Designing a minibinder against a Burkholderia gladioli repressor

An arginine stands out on the target's surface, its long, positively charged side chain following a tryptophan on the same helix. The target is the putative homoprotocatechuate degradative operon repressor of Burkholderia gladioli, possibly one domain of it, and the binder has 70 residues and three helices.

Target sequence: MLAPIRSILNEFSLTEQQWRIISVLAHDDADGLGPGQIAKQCCILHPSLTGILRRLERDGVITREISNIDSRRQLIQLTARGRRLFLMISDRMEVRYRLIEEVYGRENLQNVFAALHGLKG

Starting binder: SEEERRTDLVFYLWHRLIKELGSSKLKEPPETILKKINSGLENLRKKGFISKEDKDELMKIAKALIAKKQ

That arginine is the target's Arg20. The binder's first helix passes it and also meets the target's Tyr97, Ile100, Tyr104 and Leu109. Helix 2 lies along target residues 108 to 115, and helix 3 near residues 40 to 43. All structures and outcomes here are computed, not measured. A script chooses the substitutions, always in the binder, and each mutant is built on and compared with the running best, initially the starting design.

The predicted effect of H15F+F49W is to leave target engagement comparable to the running best. In helix 1, Phe15 keeps the histidine's contact with the target's Tyr97 and adds His27. In the loop after helix 2, Trp49 touches the same target residues as the phenylalanine, Tyr104 and Asn108, while the binder's Leu44 and Lys47 leave Asn108. The larger ring may simply displace its neighbours.

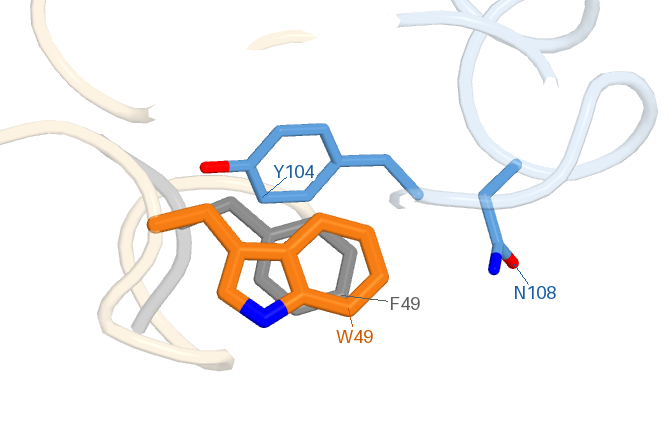
F49W beside the target's Tyr104 and Asn108, with the old side chain in gray, the new in orange and target residues in blue. Only one of the repeated predictions is pictured each time, with dashes for its possible hydrogen bonds; some don't hold up in repeat predictions, and the text doesn't count them.

W14H+F49W has essentially no effect in the prediction. His14, in helix 1, gives up the tryptophan's contact with the target's Ser23 but still rests on Arg20 and hydrogen-bonds to the backbone of Gln41. Both rings carry an NH donor, which may explain why the smaller one suffices.

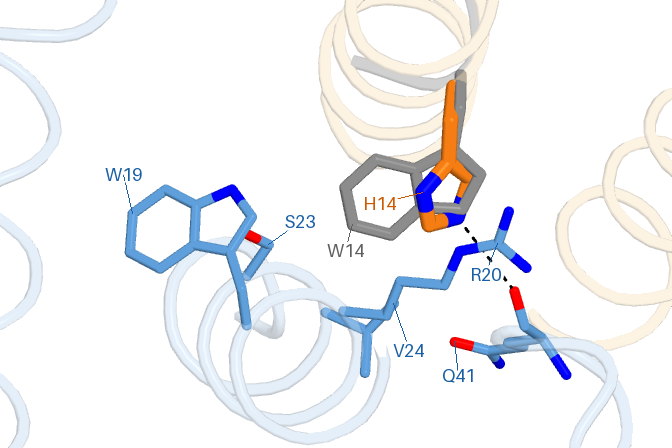
W14H with the target's Trp19, Arg20, Ser23, Val24 and Gln41.

After R5I+R6L+G22S+K60D, the predicted affinity is lower. Early in helix 1, Ile5 and Leu6 both touch the target's Tyr104, but a contact with its Val103 and a backbone hydrogen bond to Tyr104 disappear. The binder's Ser22 meets the target's His27, and Asp60 makes no lasting contact. The binder's Leu9 also leaves the target's Ile100 and Leu109, so looser hydrophobic packing is a plausible cause.

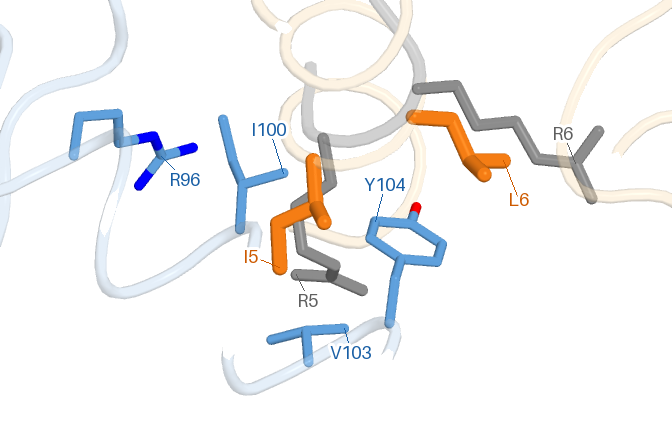
R5I+R6L with the target's Arg96, Ile100, Val103 and Tyr104.

The I33V+K36R+L44M+A64L mutant is predicted to perform worse than the running best. In helix 2, Val33 and Arg36 change little, but Met44 keeps only the target's Leu109, where leucine also covered Asn108 and Val112. In helix 3, Leu64 keeps the target's Lys40 and loses Gln41. The binder's Leu9 again leaves Leu109, and its Glu57 loses a salt bridge to Arg20. No single substitution can be blamed.

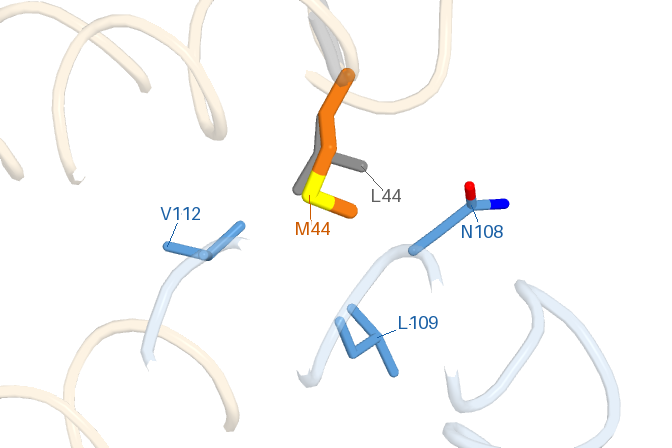
L44M with the target's Asn108, Leu109 and Val112.

Carrying E4V+E20G+K27V+A64R, the binder is expected to bind much like the running best. Val4 still touches the target's Pro4, Gly20 and Val27 only graze the target, and Arg64 adds a hydrogen bond to the backbone of its Lys40. The binder's Glu57 again loses its salt bridge, suggesting that this pairing is dispensable or can be compensated for.

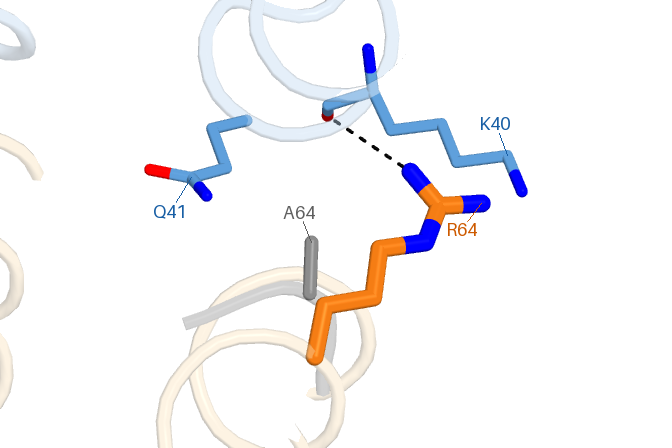
A64R with the target's Lys40 and Gln41.

Predicted binding with D8K+Y12F worsens sharply. In helix 1, Asp8 formed a salt bridge with the target's Arg96 and a hydrogen bond to the backbone of Ile5. Lys8, with the opposite charge, loses both and turns to the target's Met1 and Leu2. Phe12 keeps the tyrosine's packing against the target's Tyr97, Ile100, Glu101 and Leu109, but has no hydroxyl to bond with Glu101. Either loss could be responsible.

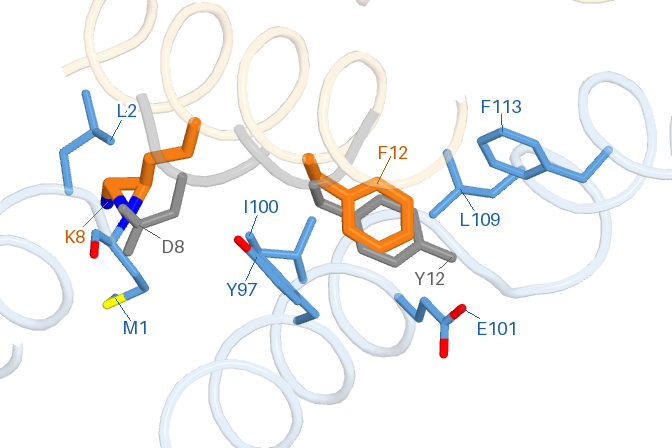
D8K+Y12F with the target's Met1, Leu2, Tyr97, Ile100, Glu101, Leu109 and Phe113.

L9W+W14Y+K36Y+F49W leaves modelled engagement about where it was. Trp9 covers the same target residues as leucine, Ile100, Tyr104 and Leu109, so this hydrophobic patch apparently has room for more bulk. Tyr14 preserves the contact with the target's Arg20 and the bond to Gln41. Tyr36 stays on the target's Ala115, and Trp49 touches only Tyr104.

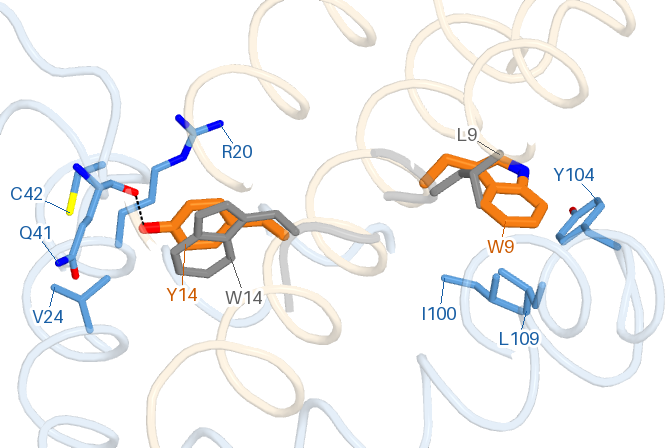
L9W+W14Y with the target's Arg20, Val24, Gln41, Ile100, Tyr104 and Leu109.

F11Q+R16F+I18N+K47L is strongly unfavorable in the prediction. Gln11 trades the phenylalanine's packing on the target's Leu9, Glu16 and Trp19 for a hydrogen bond to Arg20. Phe16 adds the target's Leu116 to Phe113, Asn18 bonds to its His27, and Leu47 stays on its Asn108. Meanwhile the binder's Leu9 slips off Ile100 and Leu109. New hydrogen bonds do not guarantee a better interface.

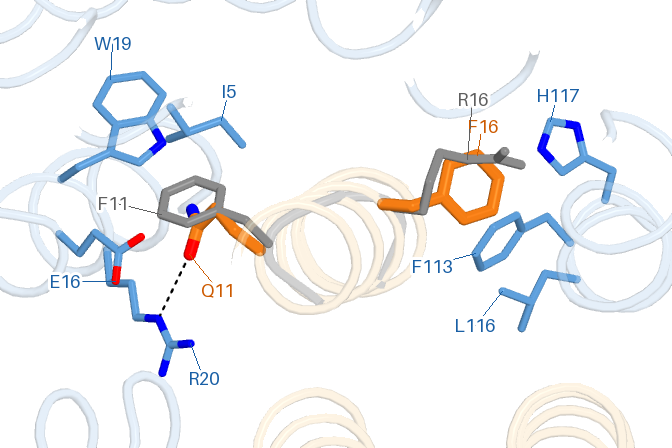
F11Q+R16F with the target's Ile5, Glu16, Trp19, Arg20, Phe113 and Leu116.

After Y12P+I18M+I33Q+E57L, the expected affinity is far lower. The binder cannot be placed reliably, so its new contacts are unknown. Proline removes the ring and hydroxyl of Tyr12 and tends to break helices, making it the natural suspect. However, Met18 alters a contact with the target's Val24, Gln33 replaces a hydrophobic residue, and Leu57 cannot pair with Arg20.

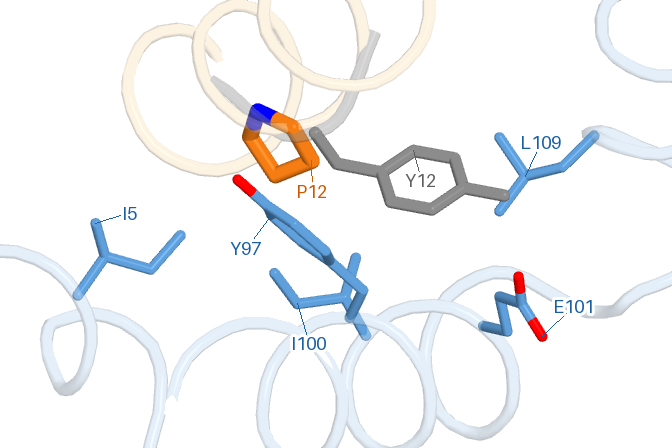
Y12P with the target's Ile5, Tyr97, Ile100, Glu101 and Leu109.

The L9Q+L17K mutant fares far worse than the running best in the model, also without a dependable placement. Both leucines lie in helix 1, with Leu9 on the target's Ile100, Tyr104 and Leu109, and Leu17 on its Phe113. Burying an amide or a charge against such greasy surfaces is usually costly, which could account for the result.

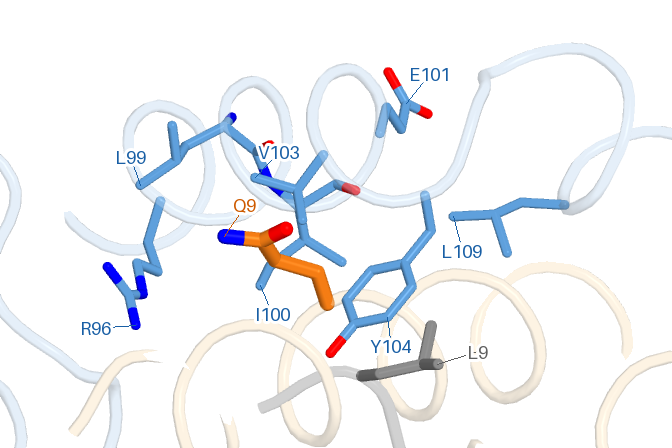
L9Q, laid onto the earlier design's pose, with the target's Arg96, Ile100, Tyr104 and Leu109.

Carrying E28M+L44M, the binder is predicted to be weaker than the running best. Met28, in a loop, turns a glancing contact with the target's Leu119 into packing. Met44 keeps the target's Leu109 and Val112 but not Asn108, and the binder's Leu9 loses Ile100 and Leu109. Both mutants containing L44M unseat Leu9 from Leu109, hinting that branched leucine supports this cluster better than flexible methionine.

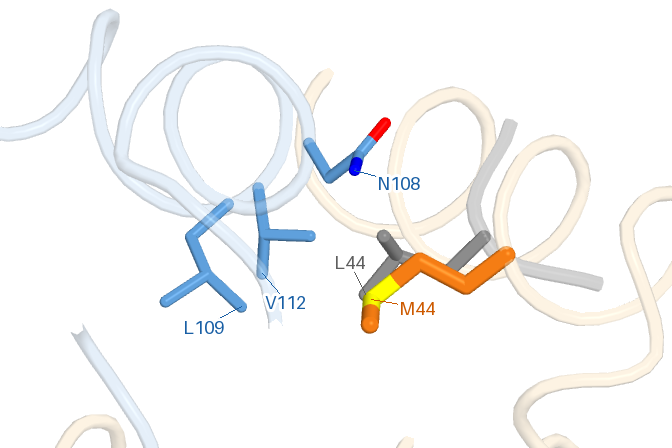
L44M with the target's Asn108, Leu109 and Val112.

Predicted binding with W14H+I18V+G40N+F49W improves, and this mutant becomes the running best. Gly40, in helix 2, hardly reached the target's Val112, whereas Asn40 packs against Asn111 and Val112 and hydrogen-bonds to their backbone. Val18 keeps the isoleucine's contacts with the target's Val24 and His27. His14 retains only Arg20, and Trp49 stays on Tyr104 and Asn108. Since W14H+F49W alone was neutral, the gain probably needs G40N, I18V or both. All four are carried forward.

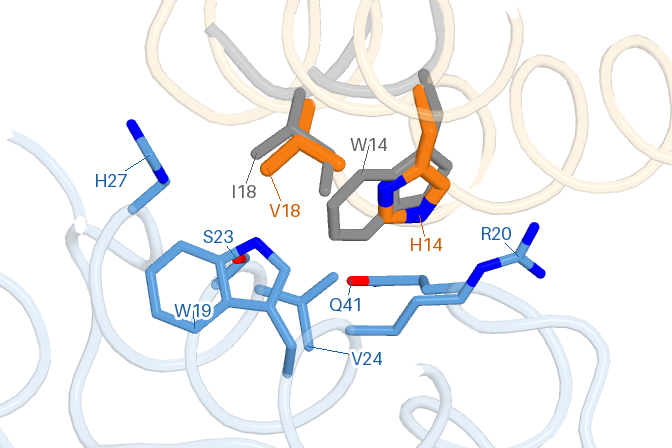
W14H+I18V with the target's Trp19, Arg20, Ser23, Val24, His27 and Gln41.

With R5G+R6L+F11Y+I37M, computed engagement is comparable to the new running best. Gly5 gives up the target's Val103 and Tyr104, Leu6 moves to its Glu16, and Tyr11 loses its Arg6 and Trp19 while keeping Ile5, Leu9 and Glu16. Met37 only brushes the target. The binder's two early arginines therefore seem replaceable in this setting.

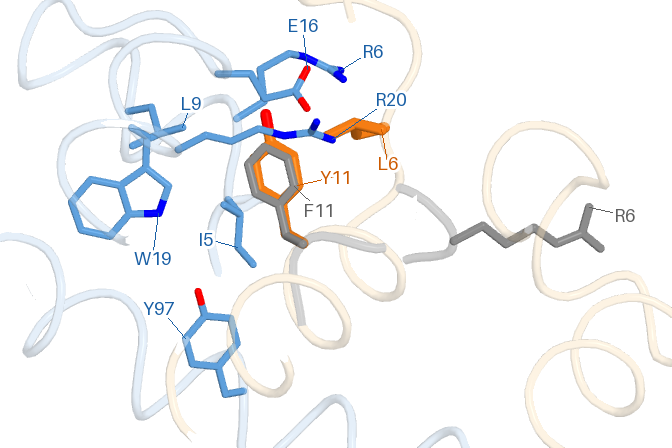
R6L+F11Y with the target's Ile5, Arg6, Leu9, Glu16, Trp19 and Arg20.

R5K+F11L makes no real difference to the prediction. Lys5 keeps a backbone hydrogen bond to the target's Tyr104 and now touches Met1. Leu11 reaches only the target's Ile5 and Glu16, suggesting that this position needs no aromatic ring. The binder's Asp8 loses its salt bridge to the target's Arg96, while its Arg16 gains one with Glu101, perhaps an even exchange.

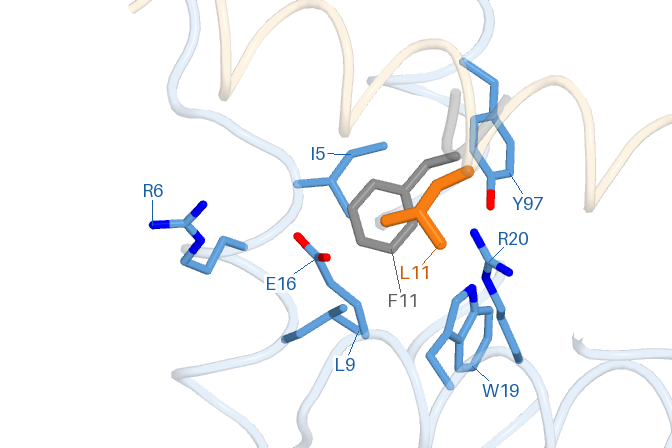
F11L with the target's Ile5, Arg6, Leu9, Glu16, Trp19 and Arg20.

After T7V+F11Q, the predicted affinity is higher, and both substitutions join the running best. Val7 is marginal, grazing the target's Glu16 where threonine grazed Arg6. Gln11 gives up most of the phenylalanine's packing, lies against the target's Glu16 and Arg20, and hydrogen-bonds to Arg20. A neutral amide plausibly suits these charged neighbours. The binder's His14 also regains its bond to Gln41, and its Arg16 pairs with Glu101. Yet F11Q appeared earlier in a much poorer mutant, so any benefit depends on context, and T7V may contribute.

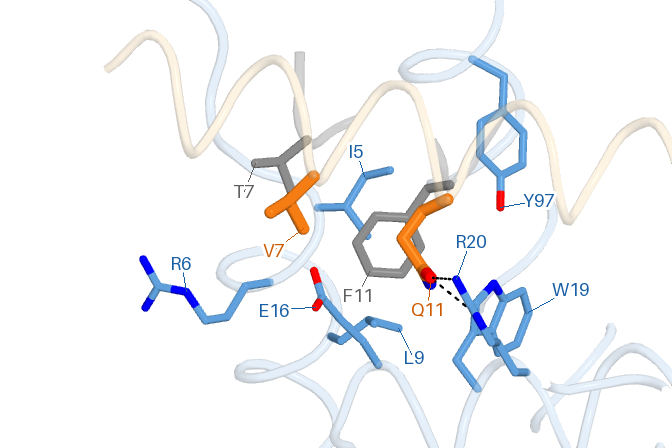
T7V+F11Q with the target's Ile5, Arg6, Leu9, Glu16, Trp19 and Arg20.

The Y12R+G22Y+L26F+L65E mutant performs far worse than the running best in the prediction, and no trustworthy complex emerges. Arg12 puts a charge where tyrosine lay against the target's Tyr97, Ile100 and Leu109. Glu65 replaces a leucine that touched the target's Gln41, while positions 22 and 26 were peripheral. Losing Tyr12 is a likely cause, though it is not isolated.

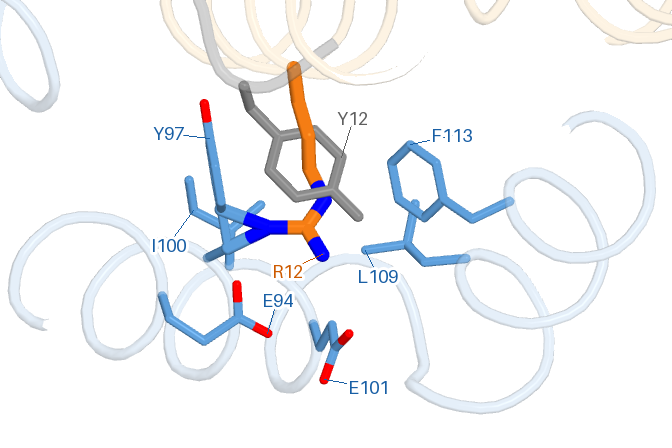
Y12R with the target's Glu94, Tyr97, Ile100, Glu101, Leu109 and Phe113.

Carrying L17P+L44T, the binder is expected to be far weaker, and its position is again uncertain. Proline probably distorts helix 1 where Leu17 met the target's Phe113. Threonine is shorter and more polar than Leu44, which covered the target's Leu109. Two hydrophobic contacts are thus put at risk together.

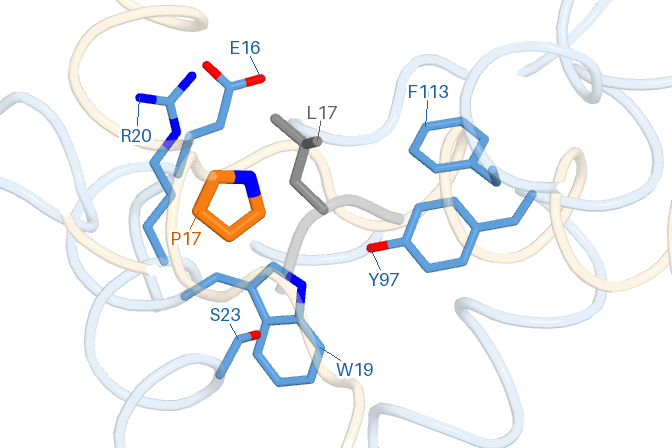
L17P, laid onto the earlier design's pose, with the target's Trp19, Arg20, Tyr97 and Phe113.

Modelled binding with K19Y+G22Y holds, and the running best stands. Late in helix 1, Tyr19 only skims the target's His27, much as lysine did. Tyr22 reaches far beyond glycine, packing against the target's His27, Asp28 and Gln41 and hydrogen-bonding to Gln41. The contacts do not explain why this brings no gain, but they show room for tyrosine here.

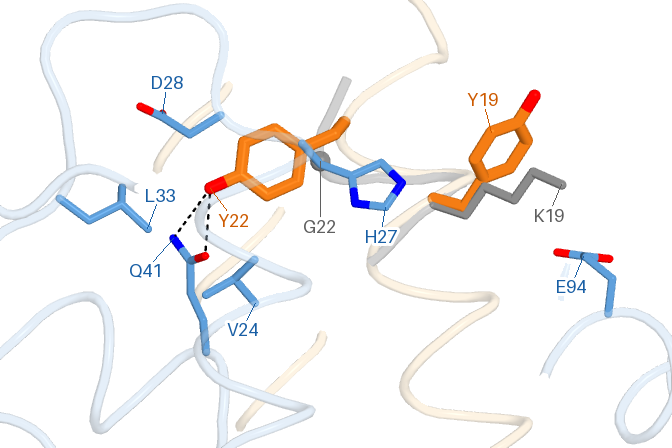
K19Y+G22Y with the target's Val24, His27, Asp28, Leu33, Gln41 and Glu94.

H15F+E28L leaves predicted engagement comparable to the running best. Phe15 adds the target's Trp19, His27 and Phe86 to the histidine's contact with Tyr97, while Leu28 remains at the fringe near the target's Ala115. The binder's Gln11 loses its packing on Arg20. As before, a wider footprint at position 15 brings no evident reward.

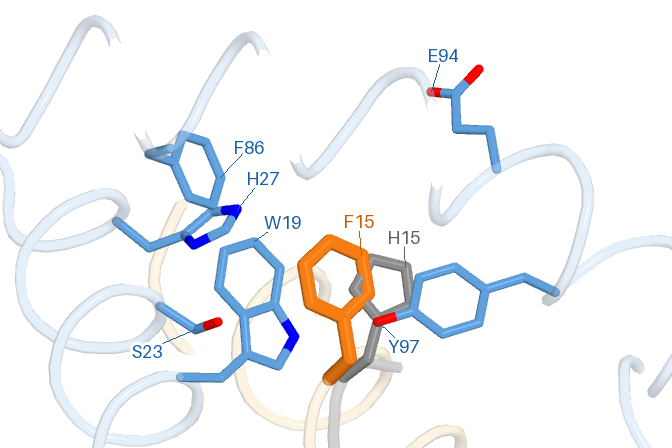
H15F with the target's Trp19, Ser23, His27, Phe86, Glu94 and Tyr97.

The best design overall carries T7V+F11Q+W14H+I18V+G40N+F49W. It is predicted to bind far better than the starting design, with a confidently modelled interface.

Final binder: SEEERRVDLVQYLHHRLVKELGSSKLKEPPETILKKINSNLENLRKKGWISKEDKDELMKIAKALIAKKQ

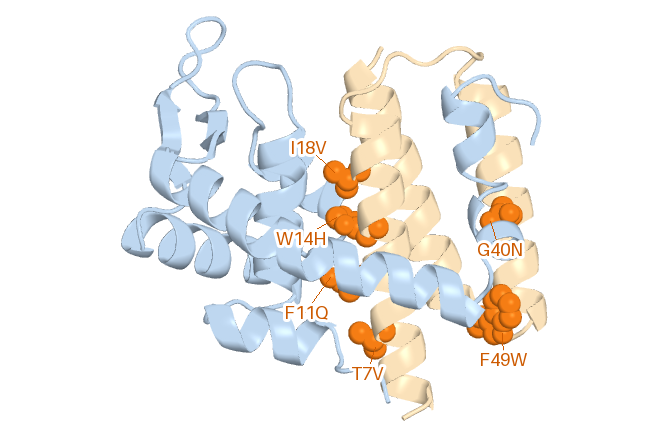
The final complex, with the target in pale blue, the binder in pale orange and side chains that differ from the start as orange spheres.

The predictions favor a binder that keeps a hydrophobic core against the target's Tyr97, Ile100, Tyr104, Leu109 and Phe113. That means leucine or another large nonpolar residue at binder position 9, leucines at 17 and 44, and tyrosine at 12, whose hydroxyl reaches the target's Glu101. Asp8, facing the target's Arg96, also appears worth keeping.

Around the target's Arg20, the favored arrangement is polar, with glutamine at binder position 11, a hydrogen-bonding ring at 14 and glutamate at 57. Valine at 18 suits the target's Val24 and His27, and asparagine at 40 reaches its Asn111 and Val112, although the final model shows packing there without the earlier hydrogen bonds. Extra bulk at binder positions 15, 22 and 49 is tolerated with no demonstrated benefit.

The predictions disfavor proline within helix 1, polar or charged side chains in the hydrophobic core, methionine at 44, and reversing the charge at 8 while removing the hydroxyl at 12. Because every mutant combines substitutions, these preferences are inferences from patterns across mutants.